A surface that mixes acidic and basic side chains with a few hydrocarbon ones poses a difficult problem in recognition. Each charged group gives up favorable contact with water when covered, and a binder must repay that cost while also fitting the nonpolar patches. The DUF7878 domain-containing protein from a Chloroflexota bacterium presented such a surface, built from loops and helices, to an antibody Fv.

Target sequence: MISIDFRDARIDGRRPTERHEVLLRIVARLVVTDDGTELFAESEFPIVELAQHLWRWLRVGAVNNSGFTYKSMESEQEDLLWFARESDGWSIGSADRKIAAGVRLEEIRTASERFVDRVSVEIPGSLGVPVRDVIVGS

Starting Fv: VH: EVKLVESGGGLVKPGGSLKLSCAASGFTLENKYMSWVRQTADKRLEWVASIKAYDGTEYSGSVKGRFTISRDIARNILYLQMSSLRSEDTAMYYCARFLIRYNALLYWGQGTLVTVSA VL: DVVVTQTPLSLPVSLGDQASISCRSSQSDTDFGYTLYIEWYLQKPGQSPKLLIYKNSNRFSGVPDRFSGSGSGTDFTLKISRVEAEDLGVYYCFQDGQESDTFGGGTKLEIK

Predicted complex (target, then binder):
């Protein structure tokens, strides 16, 4: 089963006081696993911005079987995480790297929902930074 | 290729006004963290003003109330409106782009010279 | 009010020497899980400043490995292991503080 997780979340630099800082200064090691096997890890990943993009996709794109692409507002040139529909199911990747293939959309939806929920609960608790209104586009 | 080009500097009398422009290319200014930094003749660098994503602004104490940072998204131009100019505002003015990933002003223009003299 | 104090203000060297520049911040980390960083810039004659080191110790892309940054808390150091002619210019430390951005006063690296 695919999982999208993070470890070692921290504030990178000065304390965020603006929306864009909340999106970008909260970083962690992003980890994608399949049944506990690590398929992908990336350090200093902007997990709140990822959560915002996943939340938007879950509301519309996932319902319509559309792909997902996350580009950071600072790094507009690279797809930092993507989900693509293919003939044999779905693929997960980052930039030019395919992380997983033949995945069911429901697994990706579940992993994305759990990731968004975990960011929404764990970051205010551990770092004292409210993130819900930033993630859900208040 | 990211590029920043300042213009609008010149000679102005104390109490006068001047509007600096910074034309950006290779990226769009919308929701980007942009700053003005000035360099005096003794080579000291001084942060002047910043505009952040969603148009939040910050000013150094030395210019607050006299200078206004703004941007025109359609033309991709950053501005610094300066008023009530003083001799100590004489400097080379740079626009620069701050990237949170580097915690730094990564891209700088070439600067435009402002001279405030009677 | 953050004050960043840079020393020395002038650093005469011979080519091939090691150079060391210090930066001290009046601001310290007062919150758990919150980090204040120092960045280092070089301004060569006739140019705008260019980033050398970010987040205390990371070399920016294309910066030679003879440049190294170190330090934490309030005390930070930039070292150049073997000064070359292209390293001459003015070095600045920088801190993006909680409410303002602050540059050090600069260190002119010059040939004695």
């Amino acid at each position: 089963m695919i999982s999208i997780d993070f470890r070692d979340a921290r504030i990178d630099g000065r304390r965020p006081t603006e929306r864009h800082e909340v999106l970008l200064r909260i970083v962690a090691r992003l980890v994608v696993t399949d049944d506990g096997t690590e398929l992908f890890a990336e350090s200093e990943f902007p997990i709140v911005e990822l959560a915002q993009h996943l939340w938007r996709w879950l509301r519309v794109g996932a319902v319509n079987n559309s792909g997902f692409t996350y580009k950071s507002m600072e790094s507009e040139q690279e797809d930092l995480l993507w989900f693509a529909r293919e003939s044999d199911g779905w693929s997960i990747g980052s930039a030019d790297r395919k992380i997983a293939a033949g995945v069911r959309l429901e697994e990706i939806r579940t992993a994305s929902e759990r990731f968004v929920d975990r960011v929404s609960v764990e970051i205010p608790g551990s770092l004292g930074v409210p993130v819900r209104d930033v993630i859900v586009g208040s | 290729e990211v590029k920043l080009v300042e213009s609008g500097g010149g000679l102005v009398k104390p109490g006068g006004s001047l509007k600096l422009s910074c034309a950006a290319s290779g990226f769009t200014l919308e929701n980007k963290y942009m700053s003005w930094v000035r360099q005096t003749a003794d080579k000291r660098l001084e942060w002047v003003a910043s505009i952040k994503a969603y148009d939040g602004t910050e000013y150094s104490g030395s210019v607050k109330g006299r200078f206004t940072i703004s941007r025109d998204i359609a033309r991709n131009i950053l501005y610094l409106q300066m008023s009530s100019l003083r001799s100590e505002d004489t400097a080379m003015y740079y626009c620069a782009r701050f990237l949170i990933r580097y915690n730094a002003l990564l891209y700088w223009g070439q600067g435009t010279l402002v001279t405030v003299s009677a | 009010d953050v004050v960043v104090t840079q020393t020395p203000l002038s650093l005469p060297v011979s080519l091939g020497d090691q150079a060391s520049i210090s930066c001290r911040s009046s601001q310290s980390d007062t919150d758990f899980g919150y980090t204040l960083y120092i960045e280092w810039y070089l301004q060569k004659p006739g140019q705008s400043p260019k980033l050398l080191i970010y987040k205390n110790s990371n070399r920016f892309s294309g910066v030679p490995d003879r440049f190294s940054g170190s330090g934490s808390g309030t005390d930070f150091t930039l070292k150049i292991s073997r000064v070359e002619a292209e390293d001459l210019g003015v070095y600045y430390c920088f801190q993006d503080g909680q409410e303002s951005d602050t540059f050090g006063g600069g260190t002119k690296l010059e040939i004695k």

All structures and outcomes here were computed, and no affinity was measured. Binder residues carry H: or L: for the heavy or light chain, numbered sequentially along each, and unprefixed residues belong to the target. Each round modified the incumbent, the best design up to that point, and was judged against it.

Round 1 made L:G33F in CDR-L1, where the glycine only grazed Ile11. The substitution was predicted to enhance affinity, and it was carried forward. The new ring lay against Leu127, on a target helix, and probably helped by covering nonpolar surface that glycine could not reach. The gain came even though H:Tyr33 and H:Glu58 lost their bonds to Arg14.

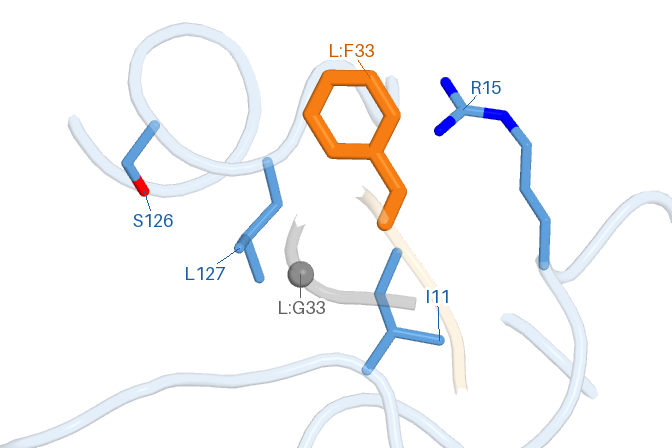
L:G33F beside Ile11, Arg15, Ser126 and Leu127, with the old side chain gray, the new one orange and target residues blue. Only one of the repeated predictions is pictured each time, with dashes for its possible hydrogen bonds; the discussion ignores those that don't recur across predictions.

Round 2 paired H:K52R/L:Y37F. In CDR-H2, H:Lys52 formed a salt bridge with Glu18, rested on His20 and lay near the like-charged Arg14. In CDR-L1, L:Tyr37 hydrogen-bonded to Arg10 and Asp12. With these edits, the binder was expected to bind less tightly. The arginine bridged to Glu21 instead and bonded to Thr17, while the phenylalanine kept the packing against Asp12 and Gly13 but had no hydroxyl for hydrogen bonding. Either change could have been responsible.

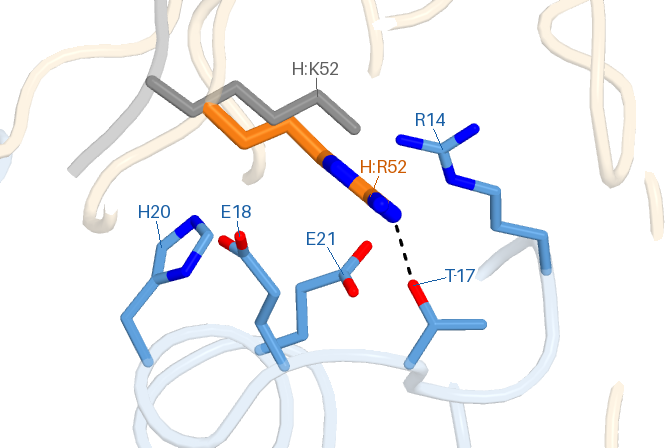
H:K52R among Arg14, Thr17, Glu18, His20 and Glu21.

Round 3 tried H:L99I in CDR-H3, where the leucine packed against Glu74. When this edit was introduced into the incumbent, predicted binding was weakened. Isoleucine scarcely reached the glutamate. The two residues are isomers, so shape was the likely cause: branching nearer the backbone apparently withdrew bulk from the contact.

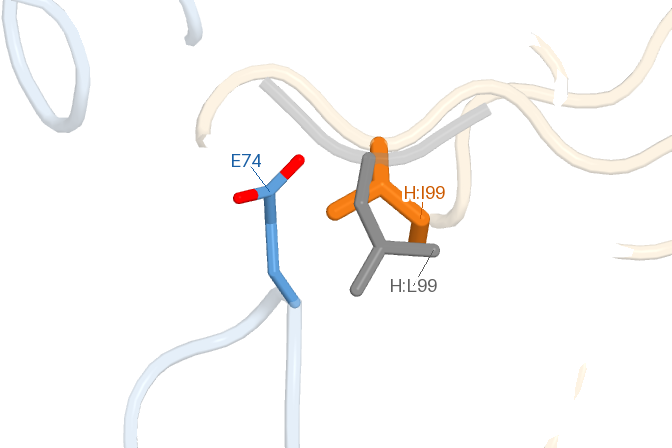
H:L99I next to Glu74.

Round 4 combined H:Y33W/H:I100N. H:Tyr33, in CDR-H1, only brushed His20, whereas H:Ile100, in CDR-H3, packed on Leu24 and Arg25 and bonded to Glu74 through its backbone. With the pair introduced, the computed affinity fell steeply. Tryptophan gained packing on His20, and asparagine added a hydrogen bond to Arg25, but the H:Lys52 salt bridge and the L:Tyr37 bond to Arg10 disappeared. Burying an amide against Leu24 may also have been costly.

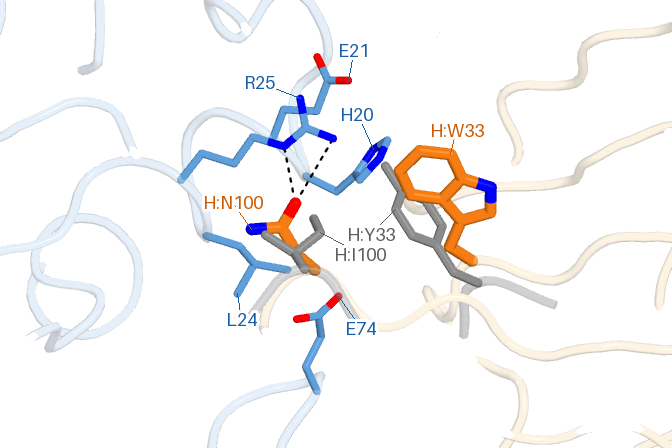
H:Y33W/H:I100N with His20, Glu21, Leu24, Arg25 and Glu74.

Round 5 made H:Y33N/H:Y54N, replacing both the tyrosine that brushed His20 and one in CDR-H2 that lay across Arg19 and His20 and hydrogen-bonded to Arg19. The modelled complex was weaker. H:Asn33 formed a hydrogen bond with His20, while H:Asn54 packed on Glu18 instead of the helix. The new bond plausibly failed to repay the loss of a broad aromatic face.

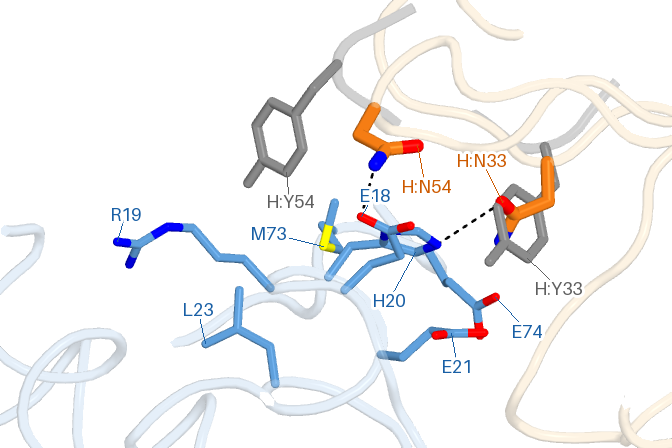
H:Y33N/H:Y54N near Glu18, Arg19, His20 and Met73.

Round 6 introduced L:Y34H/L:K55R. L:Tyr34, in CDR-L1, spread over Ile11, Gly13, Arg14 and Arg15, and L:Lys55, in CDR-L2, formed a salt bridge with Asp12. The pair was flagged as probably far looser than the incumbent. No reliable binding geometry emerged, so contacts could neither explain the decline nor apportion it between the edits.

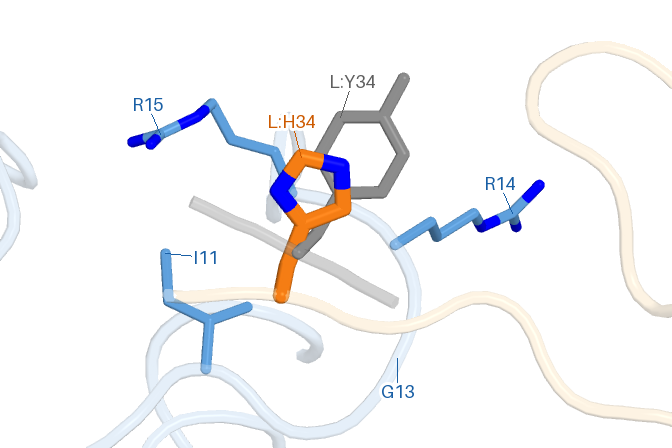
L:Y34H with Ile11, Gly13, Arg14 and Arg15.

Round 7 tested H:Y33T/L:Y34Q, again replacing the tyrosine at the edge of His20 and the one covering the Ile11 to Arg15 loop. The substitutions enhanced predicted affinity, and both entered the incumbent. Threonine remained peripheral, while glutamine packed on Arg14 and hydrogen-bonded to the backbone of Arg15. Elsewhere, L:Asp31 paired with Arg15 and H:Tyr54 reached Met73. A flexible amide may suit the exposed peptide groups of this loop, although neither edit was tested alone.

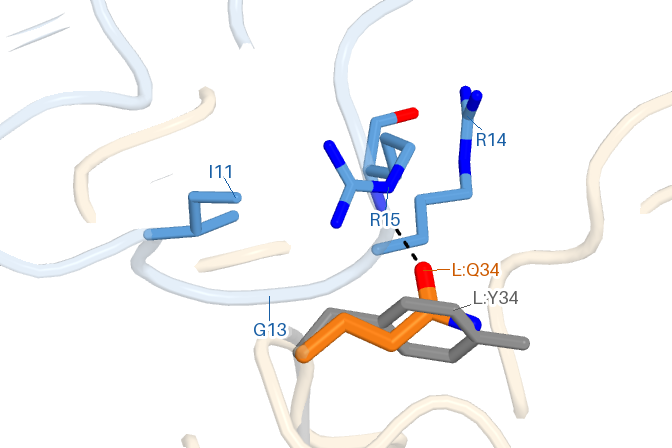
L:Y34Q alongside Ile11, Gly13, Arg14 and Arg15.

Round 8 made H:Y54G/L:F33G/L:Q34Y. It removed the ring on Arg19, His20 and Met73, the ring on Leu127, and the amide bonded to Arg15. With these edits, the binder was expected to bind less tightly. H:Gly54 offered only a backbone hydrogen bond to Glu18, L:Gly33 made no lasting contact, and L:Tyr34 packed on Gly13 and Arg14 without the amide's bond. Lost packing probably contributed, consistent with round 1.

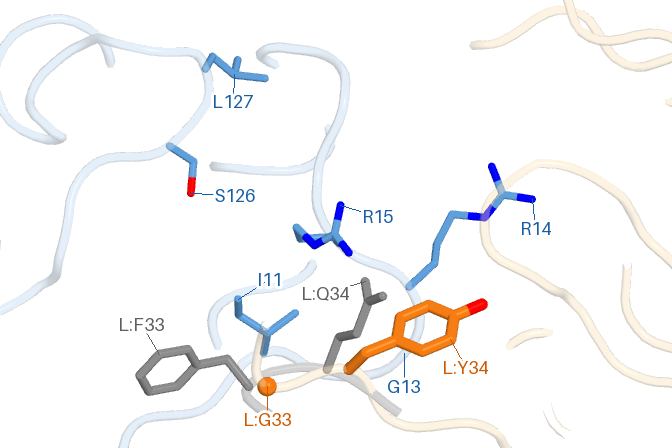
L:F33G/L:Q34Y near Ile11, Gly13, Arg14, Arg15, Ser126 and Leu127.

Round 9 combined H:K52L/L:Q34Y/L:Q98D, altering the lysine paired with Glu18, the glutamine bonded to Arg15, and a CDR-L3 glutamine bonded to Thr17. When these were introduced into the incumbent, modelled binding was weakened. Leucine packed on Glu18 and His20, tyrosine on Ile11 and Arg15, and aspartate merely skirted Arg14 and Arg15. Each edited position had surrendered a polar interaction, which a new bridge from H:Glu58 to Arg14 apparently did not offset.

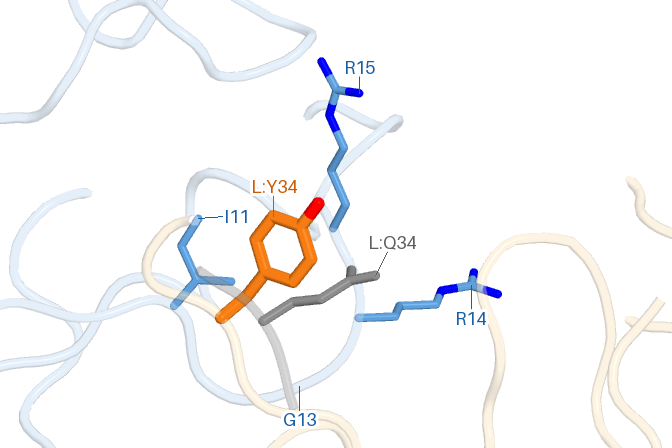
L:Q34Y against Ile11, Gly13, Arg14 and Arg15.

Round 10 introduced H:Y54D/H:I100N. The tyrosine covered Arg19, His20 and Met73, and the isoleucine lay against Glu21, Leu24 and Arg25. The predicted affinity fell sharply, and the Fv could not be placed on the target with confidence. There were thus no contacts to interpret, though exchanging both packing residues for short polar ones may have removed too much support.

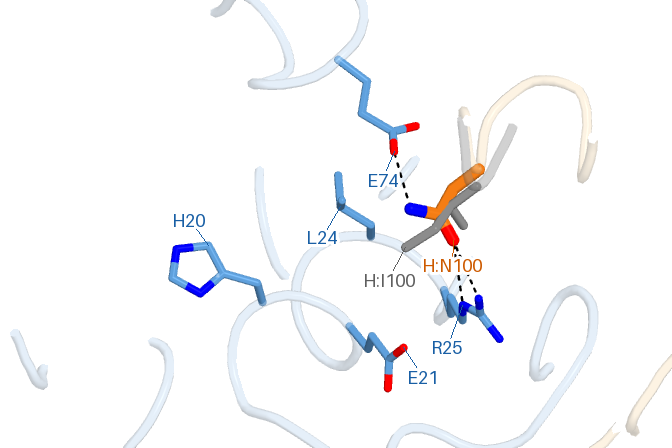
H:I100N with His20, Glu21, Leu24, Arg25 and Glu74.

Round 11 made H:F98H in CDR-H3, where the phenylalanine had only slight contact with Arg25 and Glu74. With this edit, the computed complex was much weaker, and its geometry was uncertain. Such marginal contacts did not explain the effect. The ring may instead have supported the conformation of CDR-H3.

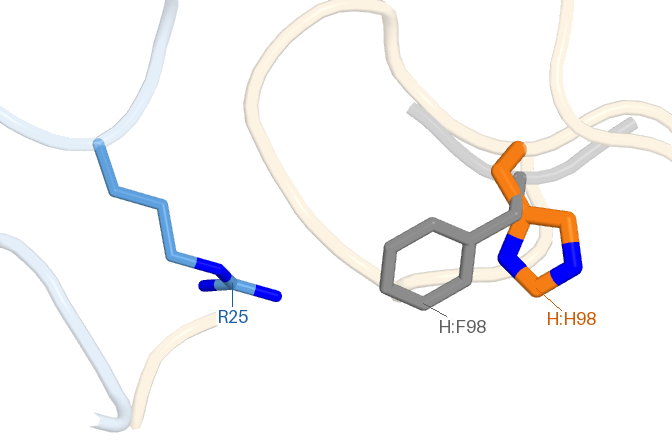
H:F98H near Arg25, with the variant laid onto the earlier design's pose.

Round 12 tried H:F98W at the same position on the fringe of Arg25 and Glu74. It was flagged as probably much looser than the incumbent. Tryptophan hardly met Glu74, and H:Asn103 lost its hydrogen bond to Arg25. Since both a more polar ring and a larger one fared badly, the position seemed to need the particular size and nonpolar character of phenylalanine.

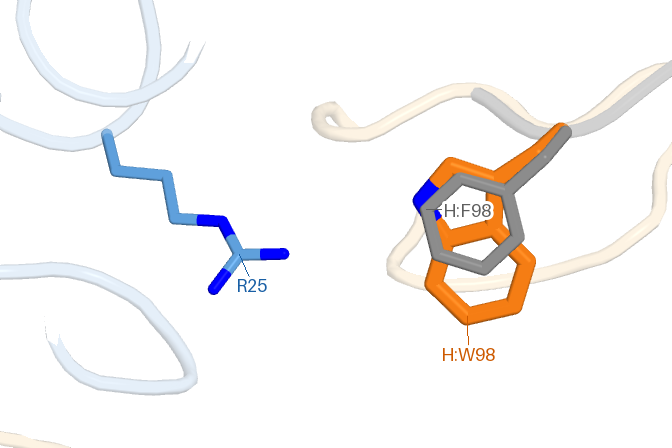
H:F98W near Arg25.

Round 13 paired H:I100H/L:Q34F, replacing the isoleucine on Glu21, Leu24 and Arg25 and the glutamine on Arg14 and Arg15. The substitutions greatly reduced predicted affinity. Histidine added a hydrogen bond to Glu74 but lost the packing on Glu21. Phenylalanine covered Ile11, Gly13 and Arg15, without the amide's bond. As in round 4, an extra bond did not rescue a design with a polar residue beside Leu24, though the two edits could not be separated.

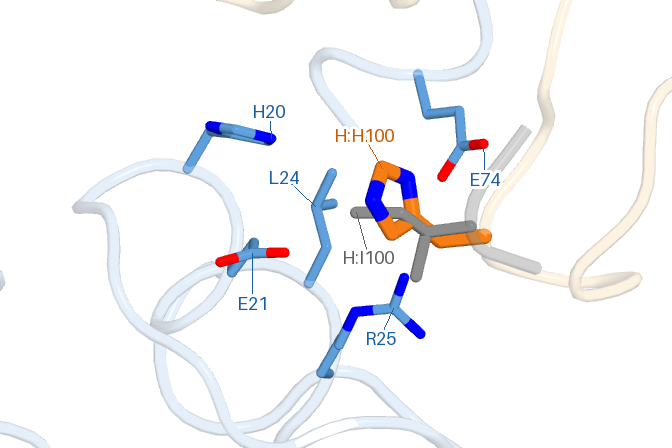
H:I100H among His20, Glu21, Leu24, Arg25 and Glu74.

Round 14 made H:R101H in CDR-H3, where the arginine bonded to Glu74 through its backbone. With this edit, the binder was expected to bind far less tightly. That bond survived, so the direct contact did not account for the result. Histidine is largely uncharged at neutral pH, and attraction to the acidic loop bearing Glu74 and Glu76 may have diminished. More distantly, H:Tyr54 left Met73 and L:Gln34 left Arg14.

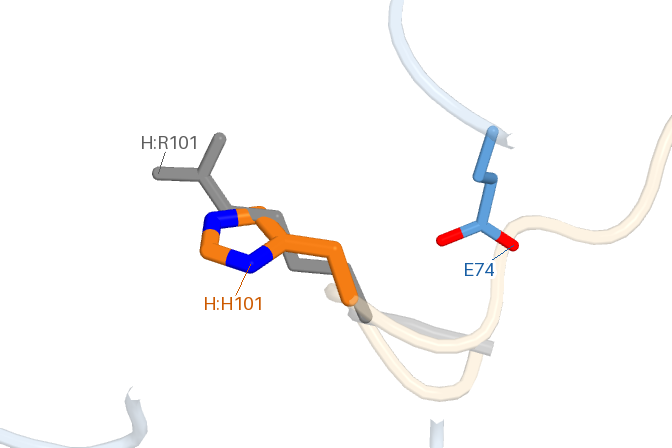
H:R101H beside Glu74.

Round 15 combined H:Y54L/H:F98L, replacing the ring over Arg19, His20 and Met73 and the ring bordering Arg25 and Glu74. When these were introduced into the incumbent, predicted binding was severely weakened. H:Leu54 kept His20 and engaged Glu18 but lost Arg19 and Met73. H:Leu98 remained marginal, and H:Arg97 lost its bond to the Glu74 backbone. Nonpolar character alone seemed insufficient, and rounds 11 and 12 suggested that position H:98 could account for much of the decline.

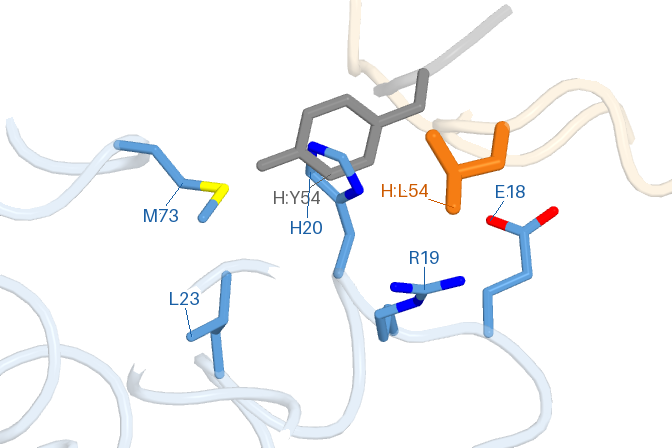
H:Y54L with Glu18, Arg19, His20, Leu23 and Met73.

Round 16 made L:D31Q/L:F33Q/L:Q98R. In CDR-L1, the aspartate formed a salt bridge with Arg15 and the phenylalanine rested on Leu127, while the CDR-L3 glutamine bonded to Thr17. With these introduced, the computed affinity rose, and all three were kept. L:Gln33 preserved the packing on Leu127 and added a hydrogen bond to the Ser126 backbone, and L:Phe32 bonded to Arg15 through its own backbone. L:Gln31 and L:Arg98 made only glancing contacts. The new bonds may have outweighed those surrendered, but no single edit could be credited.

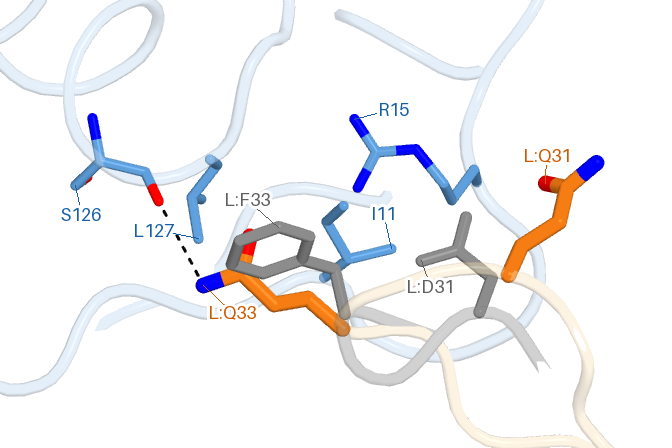
L:D31Q/L:F33Q near Ile11, Arg15, Ser126 and Leu127.

This variant was the best overall. It differed from the start by H:Y33T/L:D31Q/L:G33Q/L:Y34Q/L:Q98R and was predicted to bind far better, with a confidently modelled interface.

Final Fv: VH: EVKLVESGGGLVKPGGSLKLSCAASGFTLENKTMSWVRQTADKRLEWVASIKAYDGTEYSGSVKGRFTISRDIARNILYLQMSSLRSEDTAMYYCARFLIRYNALLYWGQGTLVTVSA VL: DVVVTQTPLSLPVSLGDQASISCRSSQSDTQFQQTLYIEWYLQKPGQSPKLLIYKNSNRFSGVPDRFSGSGSGTDFTLKISRVEAEDLGVYYCFQDGRESDTFGGGTKLEIK

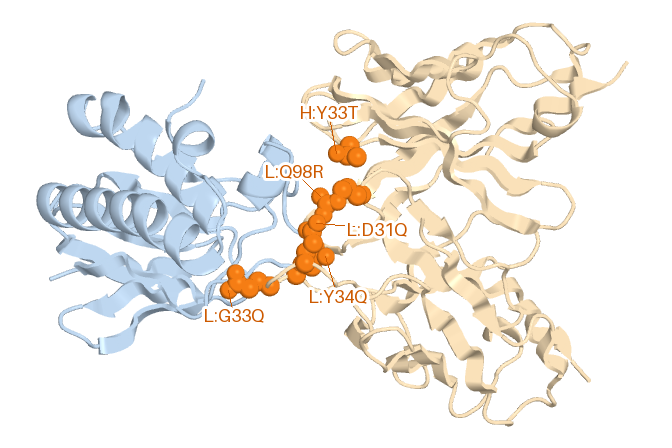
The whole final complex, with the target pale blue, the binder pale orange and side chains that differ from the start as orange spheres.

The predictions favored a heavy chain that preserved its packing: tyrosine at H:54 across Arg19, His20 and Met73, leucine at H:99 against Glu74, and isoleucine at H:100 against Glu21, Leu24 and Arg25. Single edits gave the clearest support for H:Leu99, H:Phe98 and H:Arg101, although the side chains of the latter two made little direct contact. The evidence for H:Tyr54 and H:Ile100 came only from combined edits.

In the light chain, the predictions favored a side chain at L:33 long enough to reach Leu127, and glutamine at L:34 to bond with the Arg15 backbone, the latter tested alongside threonine at H:33. The best model also retained L:Tyr37 bonded to Arg10 and Asp12, and complementary charges pairing H:Lys32 with Glu76, H:Lys52 with Glu18, L:Lys55 with Asp12, and L:Asp96 with Arg14 and Arg25.

The changes to avoid, on this computed evidence, were polar residues at H:100, smaller ones at H:54, a return to rings at L:34, and even conservative replacements in CDR-H3. New hydrogen bonds were most promising where they engaged the target's backbone and left the heavy chain's packing intact.